The nanobody covers a surface of the Campylobacter addiction module toxin RelE made up of the C-terminal helix and tail, together with neighboring strands and loops. The helix presents both charged and hydrophobic side chains.

Target sequence: MYEIVYYNNKITKFINSLESSYKEKAYKMIQELAINGNKLDEQHSKTRCDDIFKIRLKTPRHSIRIFYAFETKLFILHAYAKKDNATKNKDLEICVKRLKDIKRMLTV

Starting nanobody: EVQLVESGGGLVQPGGSLTLSCAASGFTVSNYDLAWYRQAPGKKRELVAFILVEGIAVYMDSVKGRFTISRDNAKNSVYLQMNSLRAEDTAVYYCAAARSRINFVSWGQGTLVTVSS

Backbone model:
Amino acid sequence: MYEIVYYNNKITKFINSLESSYKEKAYKMIQELAINGNKLDEQHSKTRCDDIFKIRLKTPRHSIRIFYAFETKLFILHAYAKKDNATKNKDLEICVKRLKDIKRMLTV
Amino acid sequence: EVQLVESGGGLVQPGGSLTLSCAASGFTVSNYDLAWYRQAPGKKRELVAFILVEGIAVYMDSVKGRFTISRDNAKNSVYLQMNSLRAEDTAVYYCAAARSRINFVSWGQGTLVTVSS
Repeated sequence: MYEIVYYNNKITKFINSLESSYKEKAYKMIQELAINGNKLDEQHSKTRCDDIFKIRLKTPRHSIRIFYAFETKLFILHAYAKKDNATKNKDLEICVKRLKDIKRMLTV
Repeated sequence: EVQLVESGGGLVQPGGSLTLSCAASGFTVSNYDLAWYRQAPGKKRELVAFILVEGIAVYMDSVKGRFTISRDNAKNSVYLQMNSLRAEDTAVYYCAAARSRINFVSWGQGTLVTVSS
């Protein structure tokens, strides 16, 4: 089982702001990744960065994205409600920077 | 000039505790990712723990639950609280700071921790 590490408290604050059933589902999906390891399906997909993956969680009002990476631990890099598809790659760029910072600290 | 100065090392028995300190000058620790590394005799330097600017701390499995990294912005310092010390923890401990995609700012001479069984 991988240890789950959230990059900052803004991620957990965002997840905690979801309606109760979706909050519980989001945490359950993260826990299942920690237990079972990485997977790809309708709710788990690659990004353009090879090392960064995302959970897709639909609610009646929002498309939720939770970005994560497996290193020695399961790092939860970012979480947000996706606007429309016209939004540029700023959220992925945030994740790329955060993962680079983590990897730098893990290497000597 | 930018400096990091480690202190607080010493000789301790297995199961004991020790607090390492790292005082920074020439920069503000609140703006940096901070880490403790250690190097045992004849071994490669290894990560012990780091704390990111945004506040999350990450520990290597060998120290998880025993060590705590923290920052004190008022004292411009980073600390490593070490509990339940083991012989395997014997090493010179170094603190380091990094920002963005930049290399580590500095390494001090380190502080020696000896855990004697």

Residues are numbered sequentially along each chain, not by an antibody scheme. All structures and outcomes here are computed, so each verdict reflects a prediction rather than an experiment. Each design is made from, and compared with, the parent sequence, meaning the best so far, and substitutions are carried forward only where stated.

In the binder, Ala35 of CDR1 grazes target Met105, while Glu54 of CDR2 rests on target Tyr7, hydrogen-bonds to Asn8 and forms a salt bridge with Arg98. Would A35L/E54H improve on the parent sequence? No, a large setback is predicted, with no reliable pose. Losing the salt bridge or crowding Met105 could be responsible, but the two effects cannot be separated.

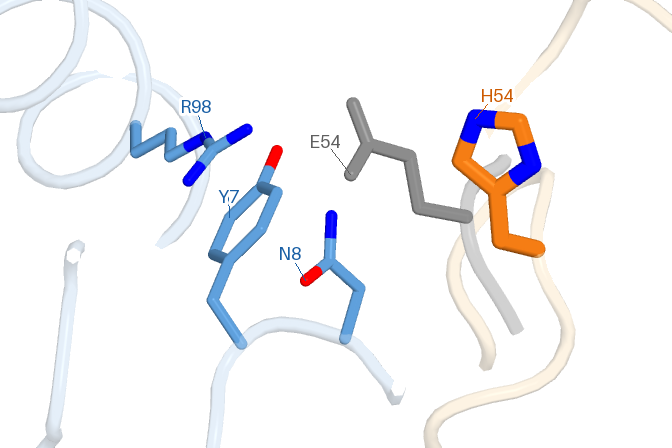
E54H, overlaid on the parent's pose near target Tyr7, Asn8 and Arg98, with the old side chain gray, the new one orange and target residues blue. Here and below, any dashes link polar atoms that lie close in one sampled model; the text counts only contacts that most of the models share.

Binder Tyr59 in CDR2 hydrogen-bonds through its backbone to target Lys73. What does Y59W do to target engagement? Weaker engagement is predicted, and the binder's placement becomes uncertain. Tryptophan offers the same backbone, so the contact does not explain the loss.

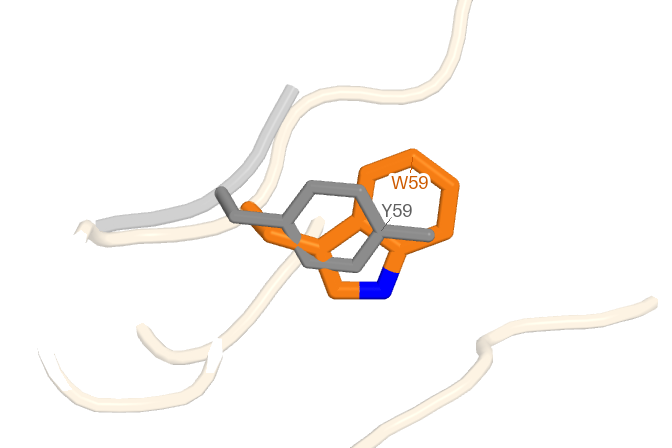
The binder substitution Y59W, with no target residue close enough to be drawn.

Binder Leu52 in CDR2 lies against target Tyr7. Does L52I reduce binding? Yes, predicted binding falls sharply, and no dependable complex emerges. Isoleucine is equally large but branches nearer the backbone, which suggests that shape matters here.

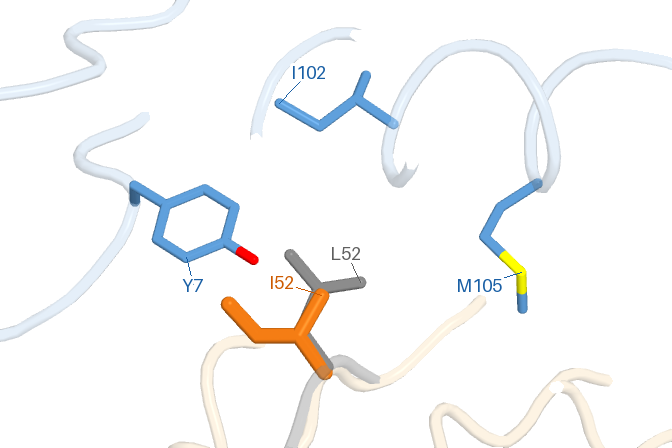
L52I, overlaid on the parent's pose near target Tyr7, Ile102 and Met105.

Binder Ser100 in CDR3 only brushes target Lys97, Asp101 and Arg104. Would switching to S100F give a better design? No, it is a computed setback, without a trustworthy pose. A nonpolar ring may be a poor partner for this charged stretch of helix.

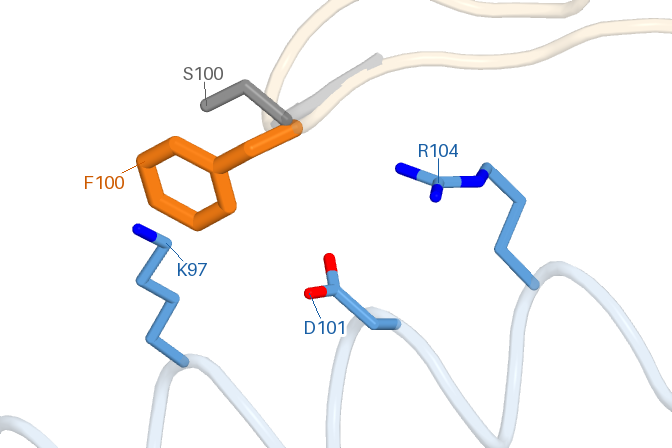
S100F beside target Lys97, Asp101 and Arg104.

Binder Phe50 in CDR2 sits against target Met105 and Leu106. What follows from F50I? Engagement is expected to be much weaker, and the pose is unresolved. Isoleucine probably cannot cover the helix's hydrophobic end as the broad ring does.

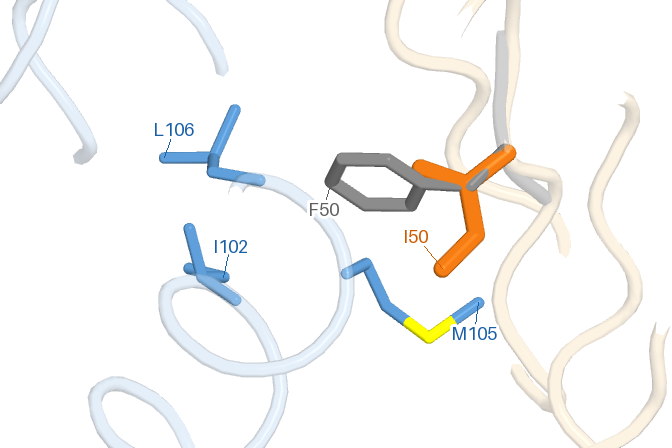
F50I, overlaid on the parent's pose near target Ile102, Met105 and Leu106.

L52Y puts an aromatic ring where the binder's leucine meets target Tyr7. Does it reduce binding? Yes, modelled binding drops steeply, leaving no credible pose. Two tyrosines can stack in principle, but this site may lack the room.

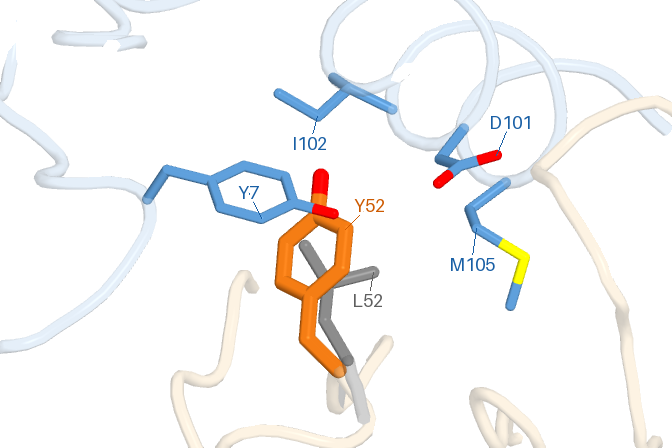
L52Y, overlaid on the parent's pose near target Tyr7, Asp101, Ile102 and Met105.

Binder Ala35 lightly touches target Met105, as binder Arg101 in CDR3 does target Arg104. Would A35G/R101Q be an improvement? No, the prediction is a major setback with no settled pose. Glycine might loosen the nanobody's fold, and glutamine removes a charge, but neither can be singled out.

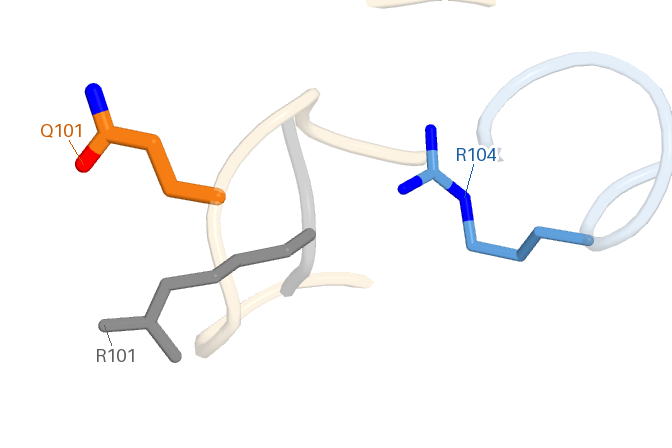
R101Q, overlaid on the parent's pose near target Arg104.

Binder Val58 in CDR2 contacts target Lys73 and Phe75, and binder Phe104 in CDR3 contacts target Met105. How does V58Y/F104W affect engagement? It is predicted to be far weaker, with no reliable arrangement of the chains. Both substitutions add bulk at existing contacts, so either could cause crowding.

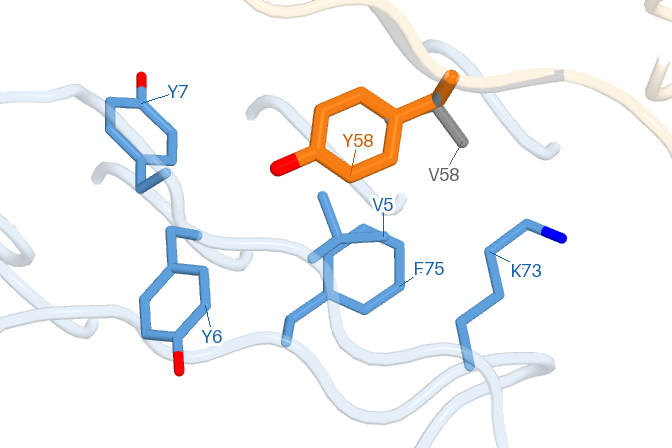
V58Y, overlaid on the parent's pose near target Val5, Tyr6, Tyr7, Lys73 and Phe75.

L52N trades the binder's leucine against target Tyr7 for an amide. Does binding suffer? Yes, heavily in the prediction, and the pose is uncertain. Asparagine branches much as leucine does, so the site appears to need nonpolar character as well as shape.

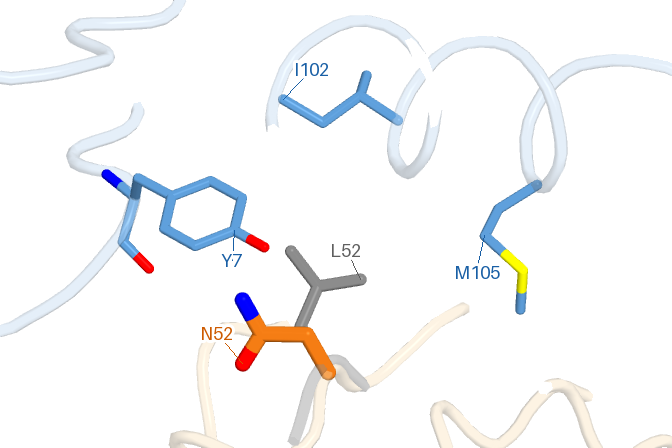
L52N, overlaid on the parent's pose near target Tyr7, Ile102 and Met105.

V58A shortens the binder side chain that rests on target Lys73 and Phe75. Would it improve on the parent sequence? No, it is a large computed setback, lacking a convincing pose. Valine's two methyl groups probably supply packing that alanine cannot.

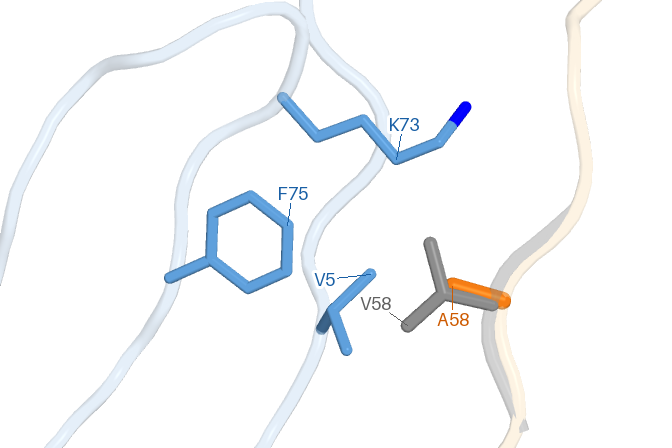
V58A, overlaid on the parent's pose near target Val5, Lys73 and Phe75.

Binder Leu34 in CDR1 makes only marginal contact with target Met105. What is the consequence of L34V? Weaker engagement is expected, with no clear pose. This position usually points into a nanobody's core, so the effect may be indirect.

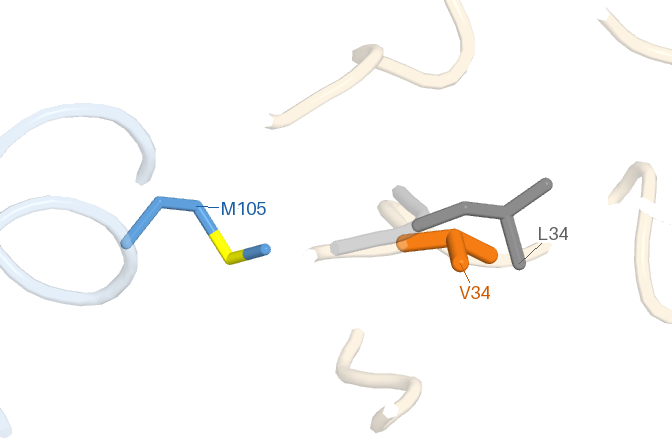
L34V beside target Met105.

L34M/V58Y alters that same leucine near target Met105, along with the binder valine on target Lys73 and Phe75. Does it reduce binding? Yes, predicted binding is far lower, and the binder cannot be placed reliably. Both designs containing Tyr58 fare badly, which casts suspicion on its bulk, although neither isolates it.

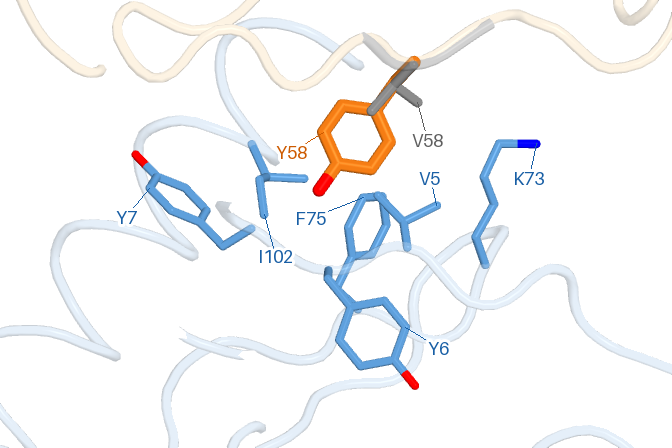
V58Y, overlaid on the parent's pose near target residues including Val5, Tyr7, Lys73 and Phe75.

Binder Asp33 in CDR1 touches target Met105 and forms a salt bridge with Arg104, while lying near the target's like-charged Asp101. Would D33N make a better design? Yes, an improvement is predicted, and D33N enters the parent sequence. Asn33 keeps the Met105 contact and gives up the salt bridge. Relief from repulsion by Asp101 probably outweighs that loss.

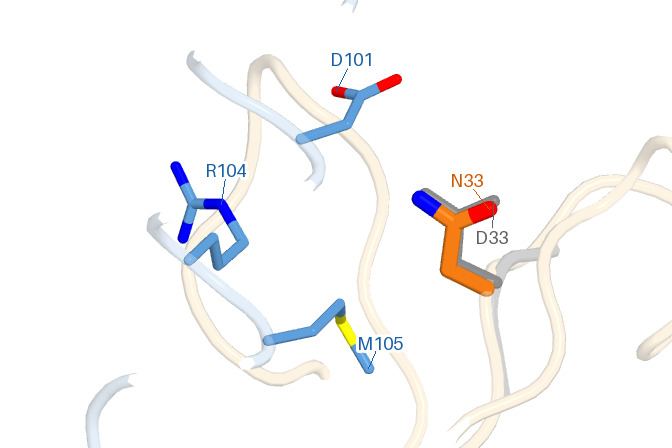
D33N beside target Asp101, Arg104 and Met105.

With Asn33 in place, binder Leu52 still leans on target Tyr7. What does L52Y do to engagement in this setting? It is again predicted to be much weaker, with no dependable pose. The apparent misfit of the ring does not seem to depend on the charge at binder position 33.

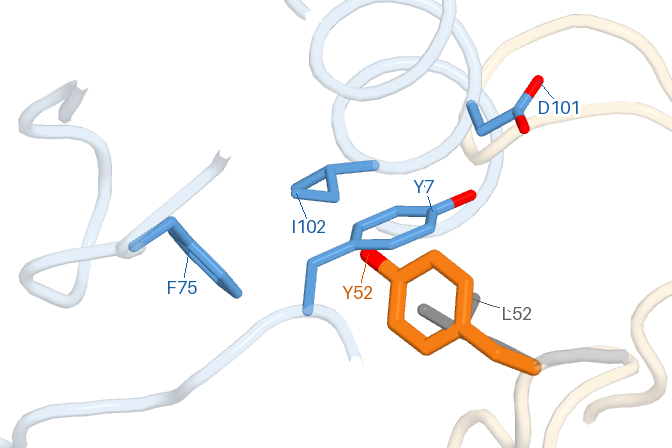
L52Y, overlaid on the parent's pose near target Tyr7, Phe75, Asp101 and Ile102.

Binder Asn33 lies against target Met105. Does N33W reduce binding? Yes, the computed loss is large, and the pose is unresolved. Tryptophan is also neutral, so removing the charge seems to help only if the side chain stays compact or polar.

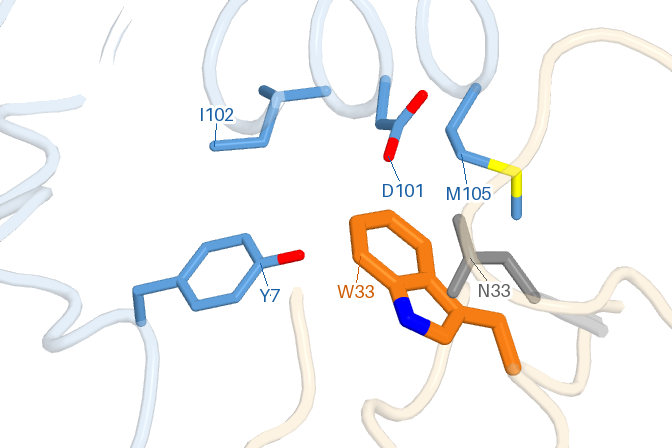
N33W beside target Tyr7, Asp101, Ile102 and Met105.

L52V puts a smaller hydrophobic residue at the binder's contact with target Tyr7. Would it improve on the parent sequence? No, it is a predicted setback. Val52 still reaches Tyr7, but binder Glu54 stops packing against that ring, and target Arg104 loses its contact with binder Ala98 and its hydrogen bond to the backbone of binder Arg99. Leucine's length and shape may help seat both loops.

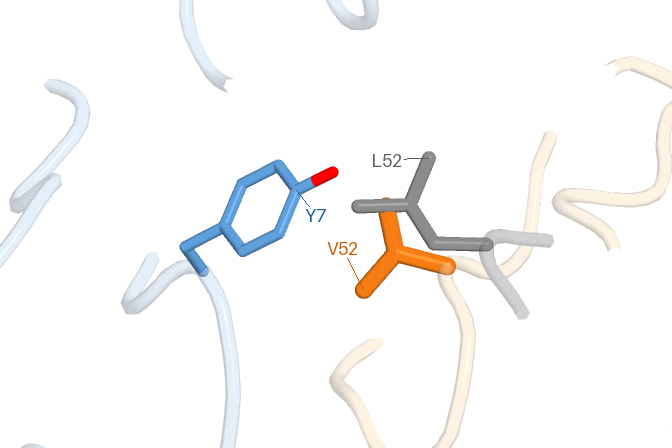
L52V beside target Tyr7.

Binder Ile56 in CDR2 touches target Tyr7, while binder Ser100 now rests on target Lys97 and hydrogen-bonds through its backbone to Arg104. How does I56L/S100Q change engagement? Stronger engagement is predicted, and both substitutions are kept. Leu56 reaches target Val5 and Ile102 as well as Tyr7, and Gln100 hydrogen-bonds to target Asp101. Binder Tyr37 and Glu54 gain hydrogen bonds to the target's Val108 backbone and Tyr7, respectively, though some packing against target Asn8 and Arg104 disappears. Fuller hydrophobic coverage, the new polar contacts or both could explain the gain.

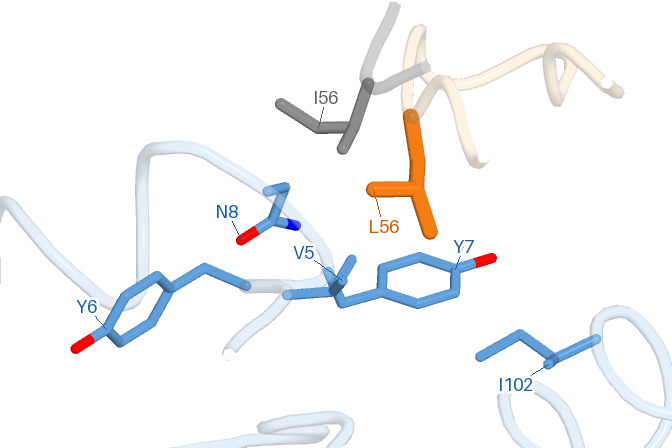
I56L beside target Val5, Tyr6, Tyr7, Asn8 and Ile102.

Binder Asn103 in CDR3 hydrogen-bonds to target Arg104. Does N103G reduce binding? No, predicted binding increases, and the substitution is carried forward. Gly103 scarcely meets Arg104, but binder Phe104 now lies against that arginine. Binder Gln100 exchanges its bond to target Asp101 for contact with Lys97, and binder Glu54 shifts its hydrogen bond from target Tyr7 to Asn8. Glycine may let the loop settle more comfortably along the helix.

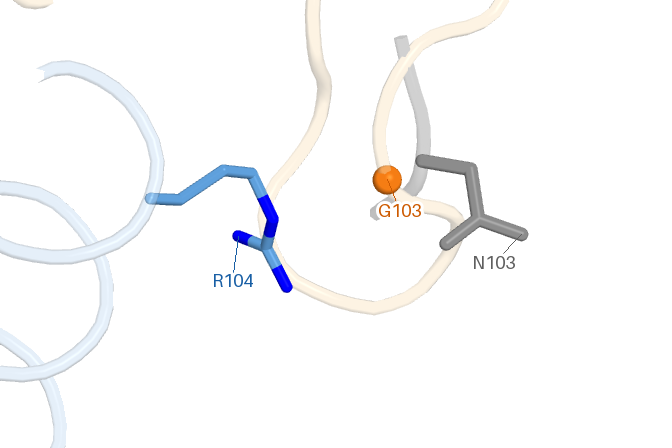
N103G beside target Arg104.

The binder's own Ile102, in CDR3, has no consistent contact with the target. What does I102G do to engagement? It is expected to be stronger, and the substitution is retained. The Gly102 backbone hydrogen-bonds to target Arg104. Binder Arg45 gains contact with target Val108 as binder Phe104 loses it, binder Leu52 reaches target Asp101, and binder Gln100 leaves target Lys97. The hydrogen bond from binder Glu54 returns to target Tyr7. A second glycine plausibly permits a turn that brings the backbone to the helix.

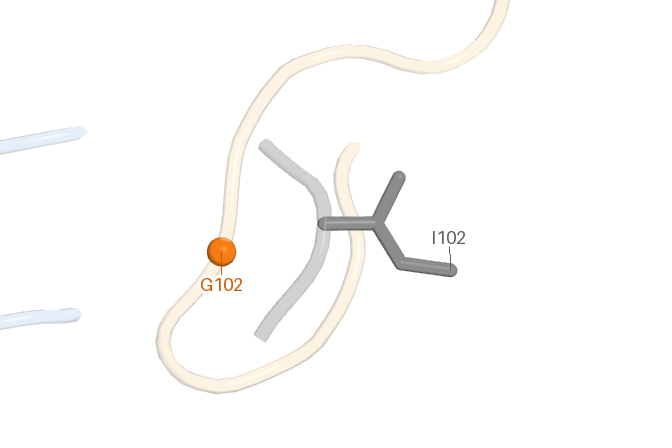
I102G, with the previous binder overlaid on the new pose and no target residue close enough to be drawn.

The best design overall is D33N/I56L/S100Q/I102G/N103G, which ranks far above the starting nanobody and has a confidently predicted interface.

Its sequence: EVQLVESGGGLVQPGGSLTLSCAASGFTVSNYNLAWYRQAPGKKRELVAFILVEGLAVYMDSVKGRFTISRDNAKNSVYLQMNSLRAEDTAVYYCAAARQRGGFVSWGQGTLVTVSS

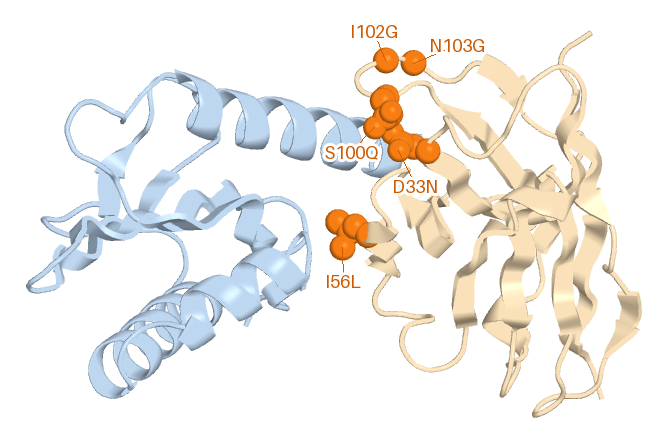
The final complex, with the target pale blue, the binder pale orange and side chains that differ from the start as orange spheres.

Against this target, the predictions favor closely fitted hydrophobic contacts from CDR2. The binder's aromatic Phe50 covers target Ile102, Met105 and Leu106, its leucines at 52 and 56 meet target Tyr7, and its Val58 rests on target Lys73 and Phe75. Framework residues Tyr37, Arg45 and Leu47 hold the target's C-terminal end, while Asp61 and Lys64 pair with target Lys73 and Glu3, although these five positions are never varied.

Along the charged part of the helix, the predictions favor a small neutral amide at binder position 33, which hydrogen-bonds to target Asp101 in the best design, and glycines at binder positions 102 and 103. In that arrangement, binder Arg101 forms a salt bridge with target Asp101, and binder Phe104 lies across target Arg104 and Met105.

The predictions disfavor an acid or a bulky ring at binder position 33, phenylalanine at 100, smaller side chains at 50 and 58, and every tested replacement for Leu52. They also favor leaving binder Leu34 and Tyr59 as they are, even though those side chains contribute little direct contact.